Side-chain replacements in a minibinder against a DUF1273 domain-containing protein

The target was a DUF1273 domain-containing protein from Anaerotignum, possibly a single domain of it.

Target sequence: MGRKCFFIGHRDAPFEIYDDLCDVIEQHISKFGVTEFYVGNHGSFDFMAGRAVGVFKKKYANISLYLCLAYYPKKKLELPAYFDGSYLPEGQEMVPYRVAIPRLNRYMIAHSDFVIAYVKNITGGAYVSLEYAEKLQKQGKLHVWKLI

Starting minibinder: MKMEQVKGSGITEEQAEEIYEKAKKKFPLDKDSRQLWPEPDNVFQFNVDATEEEADKFAEFVKKEIKKQ

The predicted pose of the binder on its target:
């Protein structure tokens, strides 16, 4: 079975990092055996990550990409064709709206083999998620790759 | 190719959807080249990944429509 990767990044990550992100994603596919990618729908980093995986799905067989949902959407989201679907973790639909995104992020980090992160601020949700991921890395439970 | 994102805040979901539908009709881009994604607190992402000219025109149109609200 292949390995799973989740993305953590700023909502306003600059598009200039796209090529570096692509290189890191490709390394996770070719060197680390990642076959399943999970990305949120919050901001430019998530947009870049989803698009980049979409490009690599044309180059590599057996790559899956899922959009992670913090809550059940009121209306069906229009997904680009390169997404294999959406993913709502078991029990996530019962989480209060106010904490849905942090809960989703913690769940996904705890159930991933790799995290690719772009976090430049020491505050905010991305930083909190990164701290949790690094805690689990110290425990040997996953590997965090930080983009500069 | 060029990626652009325009954030709409201070608008309703219905307004964001109307702007996006207008943009889809005005700029016949491939459906995988554009997105409208809702975020908490009534923030909406208008994303495009297309040629530089197409992406710039799409983003400029969306920015203009948001200001009209």
């Amino acid at each position: 079975m292949g390995r799973k990767c989740f993305f953590i990044g700023h909502r306003d990550a600059p598009f200039e990092i796209y090529d570096d992100l692509c290189d890191v994603i490709e390394q996770h596919i070719s060197k680390f055996g990642v076959t399943e990618f999970y990305v949120g729908n919050h901001g430019s980093f998530d947009f870049m990550a989803g698009r980049a995986v979409g490009v690599f799905k044309k180059k590599y067989a057996n790559i899956s990409l899922y959009l992670c949902l913090a809550y059940y959407p009121k209306k069906k989201l229009e997904l680009p064709a390169y997404f294999d679907g959406s993913y709502l973790p078991e029990g996530q639909e019962m989480v209060p709206y106010r904490v849905a995104i942090p809960r989703l992020n913690r769940y996904m980090i705890a159930h991933s083999d790799f995290v690719i992160a772009y976090v430049k601020n020491i505050t905010g949700g991305a930083y909190v998620s990164l701290e949790y991921a690094e805690k689990l890395q110290k425990q040997g439970k996953l590997h965090v790759w930080k983009l500069i | 190719m060029k990626m652009e994102q325009v954030k709409g805040s201070g608008i309703t979901e219905e307004q964001a959807e109307e702007i996006y539908e207008k943009a889809k009709k005005k700029f016949p881009l491939d459906k995988d080249s554009r997105q409208l994604w809702p975020e908490p607190d009534n923030v909406f992402q208008f994303n495009v990944d297309a040629t530089e000219e197409e992406a710039d025109k799409f983003a400029e149109f969306v920015k203009k429509e948001i200001k009209k609200q």

All the structures and binding effects described here were predicted by computation, and none was measured in a laboratory.

The first step, Y20R+D32I, ranked far lower than the starting design, which remained the reference (the best design so far). The binder's loop residue Asp32 had rested against target Pro80, Ala81 and Tyr82 and hydrogen-bonded to the Ala81 backbone, while its helical Tyr20 only grazed target Glu78. The variant could not be placed reliably on the target. An isoleucine side chain cannot form hydrogen bonds, which made position 32 a plausible cause, but the two replacements were not separated.

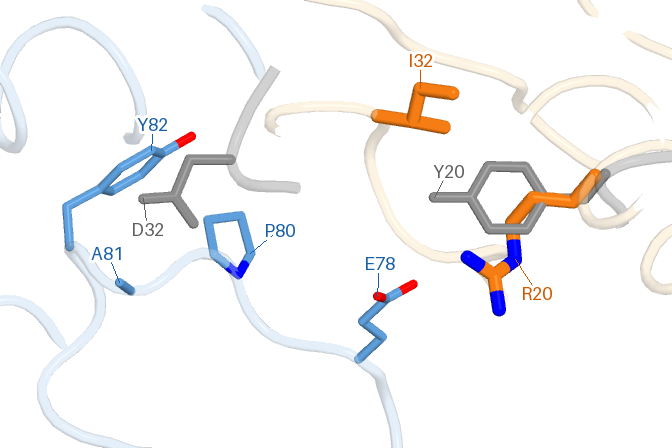
Y20R+D32I laid onto the earlier pose near target Glu78, Pro80, Ala81 and Tyr82, with old side chains gray, new ones orange and target residues blue. These views use one predicted model apiece and draw its polar contacts as dashes; the text counts only contacts that most of the models share.

Q5M, in the binder's first strand, was predicted to bind much more tightly. Gln5 had touched only target Gly43, whereas Met5 also reached Phe15 and Ser44. Methionine is about as long as glutamine but lacks the polar amide, so it probably made a better partner for the aromatic ring. This variant became the reference.

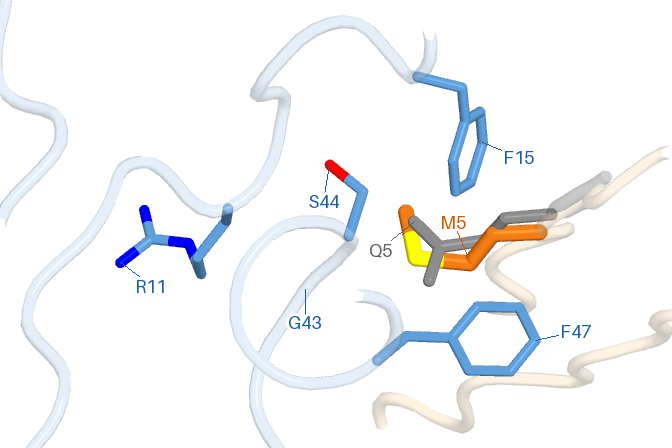
Q5M with target Arg11, Phe15, Gly43, Ser44 and Phe47.

S33N was expected to hurt badly and was dropped. Binder Ser33 sat in a loop with no consistent target contact, yet with asparagine there the model found no convincing binding arrangement. The contacts did not explain this, although a change in the loop carrying Asp32 was one possibility.

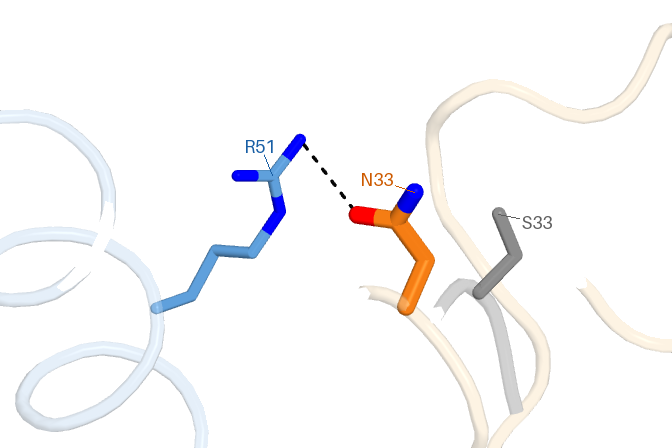
S33N with target Arg51.

The next step, E39Q in the second strand, ranked far below the reference. Binder Glu39 had lain against target His42, and the position of Gln39 was too uncertain to read. Glu39 had also paired with target Arg11 in the starting design, but that salt bridge was absent from the reference, so its loss could not simply be blamed.

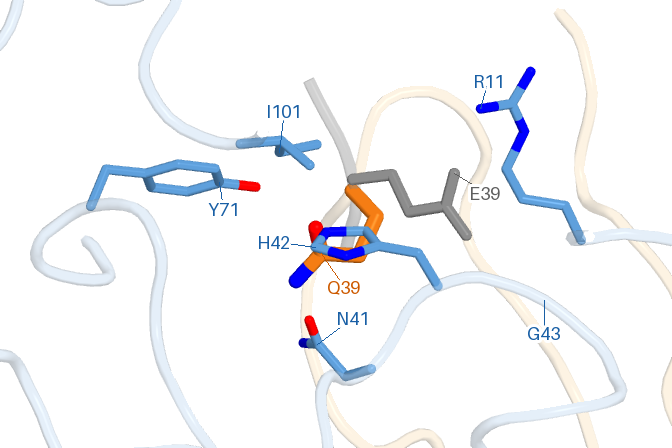
E39Q laid onto the earlier pose, with target Arg11, Asn41, His42 and Gly43.

E4A, in the first strand, was predicted to be very damaging. Binder Glu4 had only brushed target Phe15 and Phe47, and Ala4 did the same, so the contacts offered no explanation. Glu4 stayed.

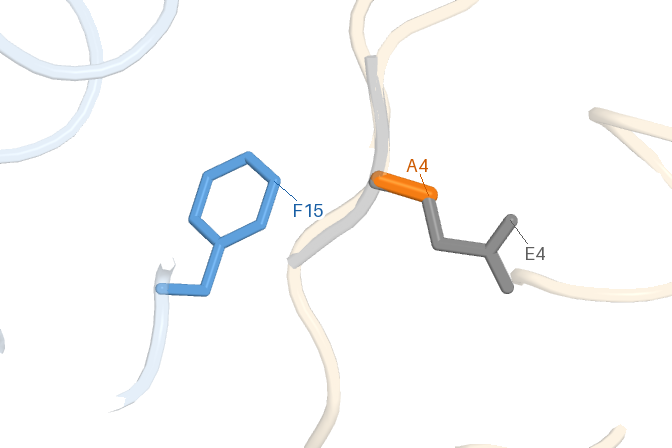
E4A with target Phe15.

With E39R+D49F, the binder was predicted to bind far more weakly. Its Glu39 had touched target His42, and Asp49, in the third strand, had formed a salt bridge with target Arg51. No dependable complex emerged for the variant. Removing that bridge and placing a positive charge near target Arg11 could both have been costly, and this step could not tell them apart.

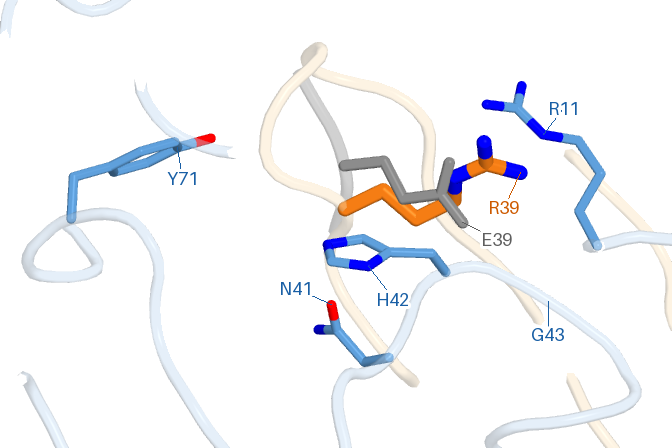
E39R with target Arg11, Asn41, His42, Gly43 and Tyr71.

E39Q+N42G ranked higher and became the reference. Binder Gln39 kept the contact with target His42 and added a hydrogen bond to the backbone of target Asn41. Position 42, in the binder's third strand, had no lasting target contact before or after. Nearby, binder Asp41 gained a salt bridge with target Arg11, and a backbone hydrogen bond to target Tyr97 passed from Asp41 to Pro40. Binder Gln35 lost its hydrogen bond to target Tyr82.

Because E39Q alone had ranked far lower against the same reference, N42G made the difference in this pairing. Glycine allows backbone angles that most residues resist, and it may have let the adjoining loop settle differently. N42G was not tried alone.

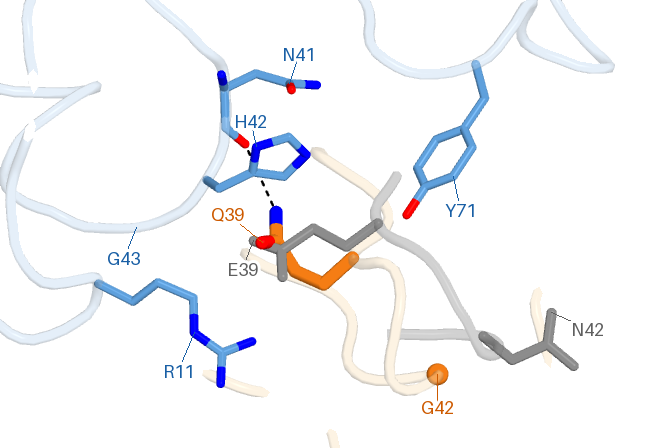
E39Q+N42G with target Arg11, Asn41, His42, Gly43 and Tyr71.

M3A was predicted to weaken binding greatly. From the first strand, binder Met3 had reached target Phe15, Tyr18, Phe47, Met48 and Arg51, a largely hydrophobic patch on the target's helices. The alanine variant had no well-defined placement, probably because a methyl group was too short to cover that patch.

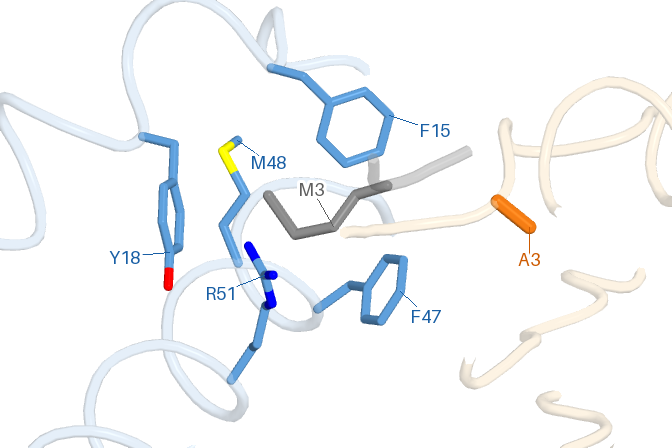
M3A laid onto the earlier pose, with target Phe15, Tyr18, Phe47, Met48 and Arg51.

The loop replacement D41A ranked much lower. It removed the binder carboxylate that paired with target Arg11, and the model no longer settled on a trustworthy complex. This suggested that the salt bridge mattered, though aspartate may also have helped shape the turn.

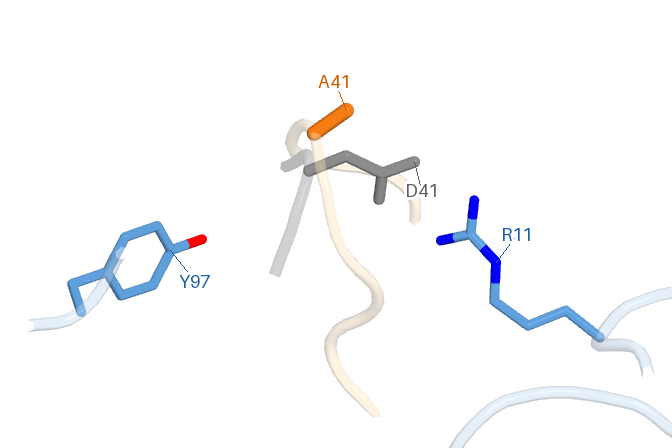
D41A laid onto the earlier pose, with target Arg11 and Tyr97.

N47F, in the third strand, was predicted to be advantageous and was carried forward. Binder Asn47 had contacted only the target's Phe47 (the shared number was a coincidence). The new ring kept that contact and added target Phe15, Gly43 and Ser44, probably burying nonpolar surface that a small amide covered poorly.

The surrounding interface shifted too. Binder Lys7 gained a salt bridge with target Asp12, Asp32 a backbone hydrogen bond to target Arg51, and Gln35 a contact with target Phe47. Binder Met3, Met5 and Gln39 lost packing against target Met48, Gly43 and His42, respectively.

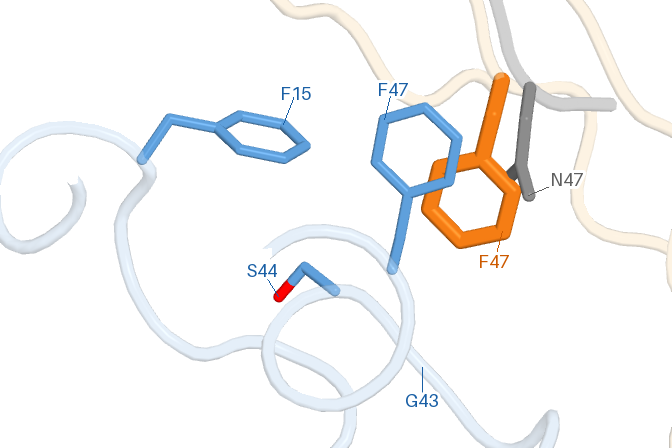
N47F with target Phe15, Gly43, Ser44 and Phe47.

E4M was predicted to be tolerated, with no real change in rank, and was not adopted. Like Glu4, binder Met4 only skimmed target Phe15. The acid therefore seemed dispensable here. The earlier alanine result might have reflected side-chain length or strand preference, although it came from a different reference.

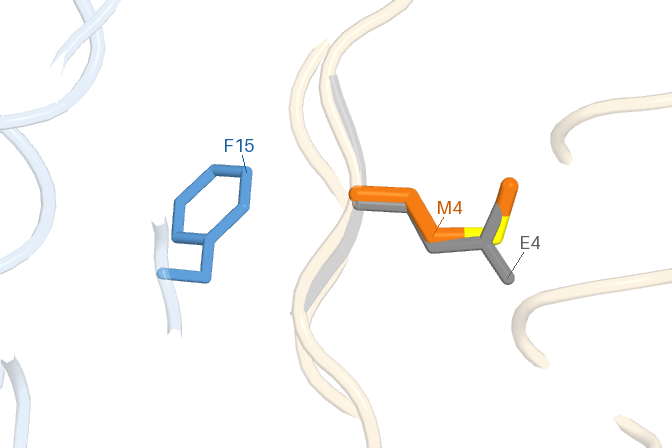
E4M with target Phe15.

G8A, in the first strand, ranked about level with the reference. Neither residue made steady contact with the target. Elsewhere, binder Met5 picked up target Asp12 and binder Gln39 packed against target His42 again, but these additions brought no clear benefit, and Gly8 stayed.

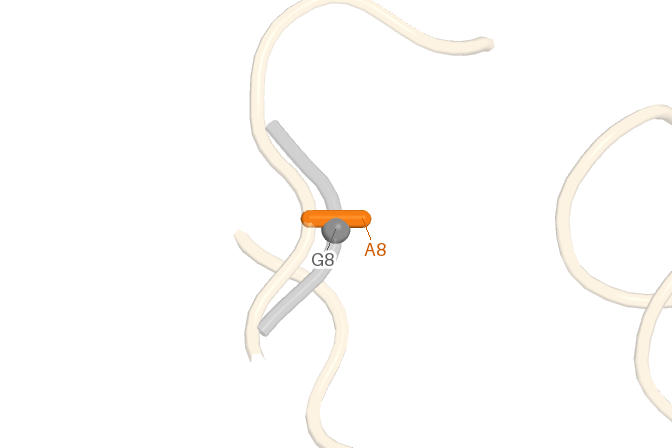
G8A, with no target residue close enough to be drawn.

W37L was expected to hurt severely. In the second strand, binder Trp37 had spanned target Asn41, His42, Asp46 and Phe47, while Leu37 reached only Asn41. The binder also lost the salt bridges from Lys7 to target Asp12 and from Glu13 to target Lys75, as well as the Met3 contact with target Arg51, and its Glu21 came near the like-charged target Glu78. Hydrophobicity alone was apparently not enough at a site that suited a broad, flat ring.

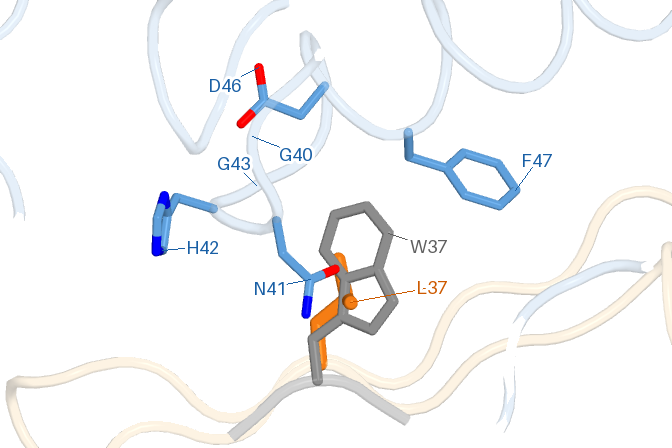
W37L with target Asn41, His42, Asp46 and Phe47.

For E17Y, in the first helix, predicted binding was essentially unchanged. Binder Glu17 had formed a salt bridge with target Lys75, and Tyr17 lay against the same lysine instead. One kind of contact may have compensated for the other. The reference kept its glutamate.

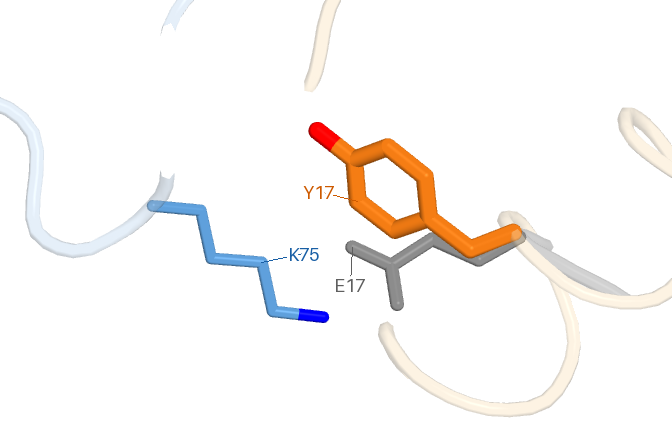
E17Y with target Lys75.

K7Q was expected neither to help nor to hurt, and was not kept. Binder Lys7, in the first strand, had paired with target Asp12, whereas Gln7 merely grazed target Arg11. The bridge from binder Glu13 to target Lys75 also went, while Gln39 regained packing on target His42. These charge pairs seemed to contribute little, as is common when water competes for them.

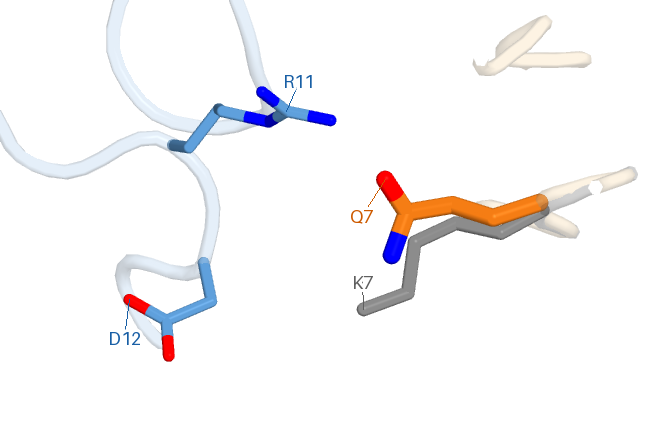
K7Q with target Arg11 and Asp12.

K24P ranked about the same as the reference, which stayed in place. Binder Lys24, in the first helix, had formed a salt bridge with target Glu78, and Pro24 made no persistent contact. Among other shifts, binder Met3 regained target Met48 and Asp49 added a backbone hydrogen bond to target Arg51, while Asp32 and Gln35 lost packing on target Tyr82 and Phe47. Gains and losses may have balanced. Proline usually disturbs helices, so this result was no assurance of a stable fold.

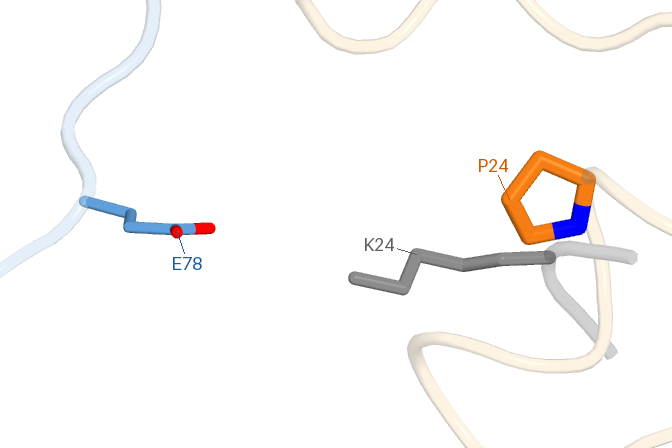
K24P with target Glu78.

Q39P+P40A was predicted to be strongly damaging. Binder Gln39 had hydrogen-bonded to target His42 and the Asn41 backbone, and Pro39 held on to neither. Binder Pro40 had rested on target His42 and Ile101, whereas Ala40 touched Arg11. The hydrogen bonds from binder Asp32 to target Arg51 and from Gln35 to target Tyr82 also disappeared. Moving the proline probably reshaped the turn, but neither replacement could be blamed individually.

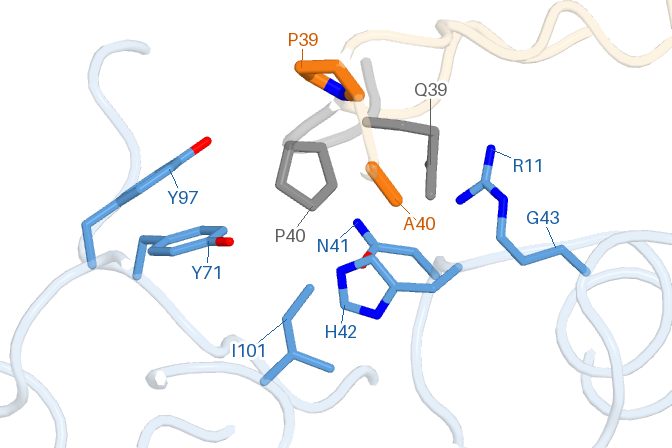
Q39P+P40A with target Arg11, Asn41, His42 and Ile101.

The M3W variant was predicted to bind much more weakly. Binder Met3 had fitted against target Phe15, Tyr18, Phe47 and Arg51, and with tryptophan there the binder's placement became unreliable. Since alanine had also ranked far lower, the patch seemed to need a particular fit, which a flexible methionine supplied better than a tiny side chain or a bulky, rigid one.

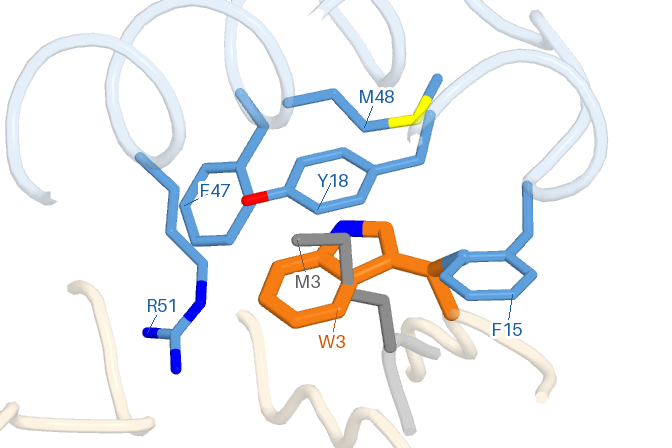
M3W with target Phe15, Tyr18, Phe47, Met48 and Arg51.

E4L+Q45M was predicted to be tolerated but no better, and was not adopted. Binder Leu4, like Glu4, made only glancing contact with target Phe15. In the third strand, Gln45 had hydrogen-bonded to the backbone of target Gly43, while Met45 leaned on Gly43 and Arg11. Binder Lys7 also came near the like-charged target Arg11, and Gln35 lost its hydrogen bond to target Tyr82. The new packing may have offset these costs.

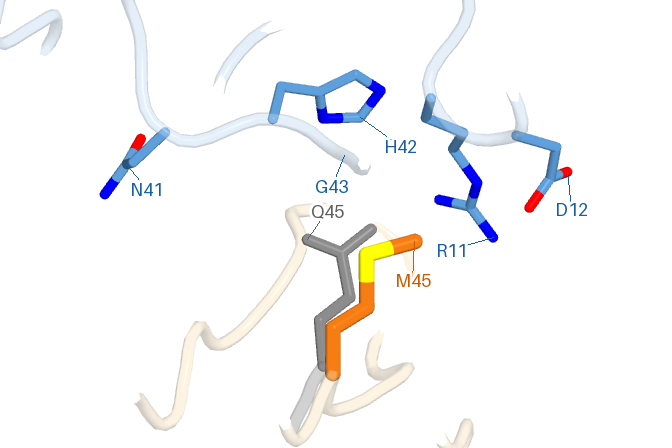
Q45M with target Arg11, Asp12, Asn41, His42 and Gly43.

The best design overall carried Q5M+E39Q+N42G+N47F. It ranked far higher than the start, and its interface was predicted with confidence.

Final minibinder: MKMEMVKGSGITEEQAEEIYEKAKKKFPLDKDSRQLWPQPDGVFQFFVDATEEEADKFAEFVKKEIKKQ

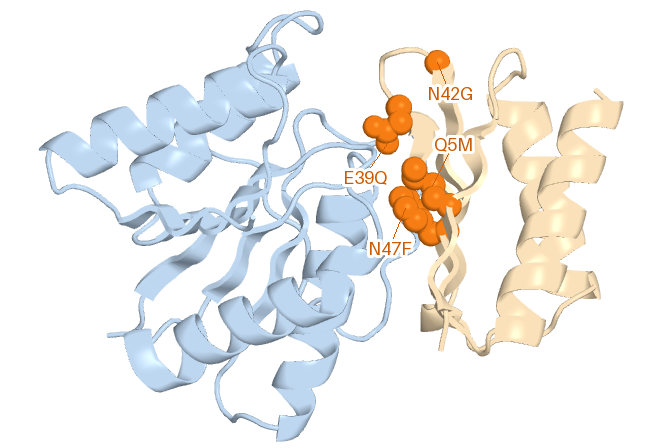
The whole final complex, with the target pale blue, the binder pale orange and the side chains that differ from the start as orange spheres.

Taken together, the predictions favored nonpolar side chains of the appropriate size around target Phe15 and Phe47: methionine at binder positions 3 and 5, phenylalanine at 47 and the broad ring of Trp37 alongside. Facing the target's loops, they favored Asp41 opposite target Arg11, Pro40 against target His42 and Ile101, and a hydrogen-bonding Gln39, which ranked well only when accompanied by Gly42. The best design also retained binder Asp32 beside target Ala81 and Asp49 opposite target Arg51, though neither was tested alone.

The charged binder residues at 7, 17 and 24 could each be replaced with little predicted effect. The changes to avoid were alanine or tryptophan at position 3, leucine at 37, loss of the acid at 41 and a shift of the proline from 40 to 39. The predictions also disfavored E4A and S33N, a reminder that a residue with little target contact was not necessarily free to change.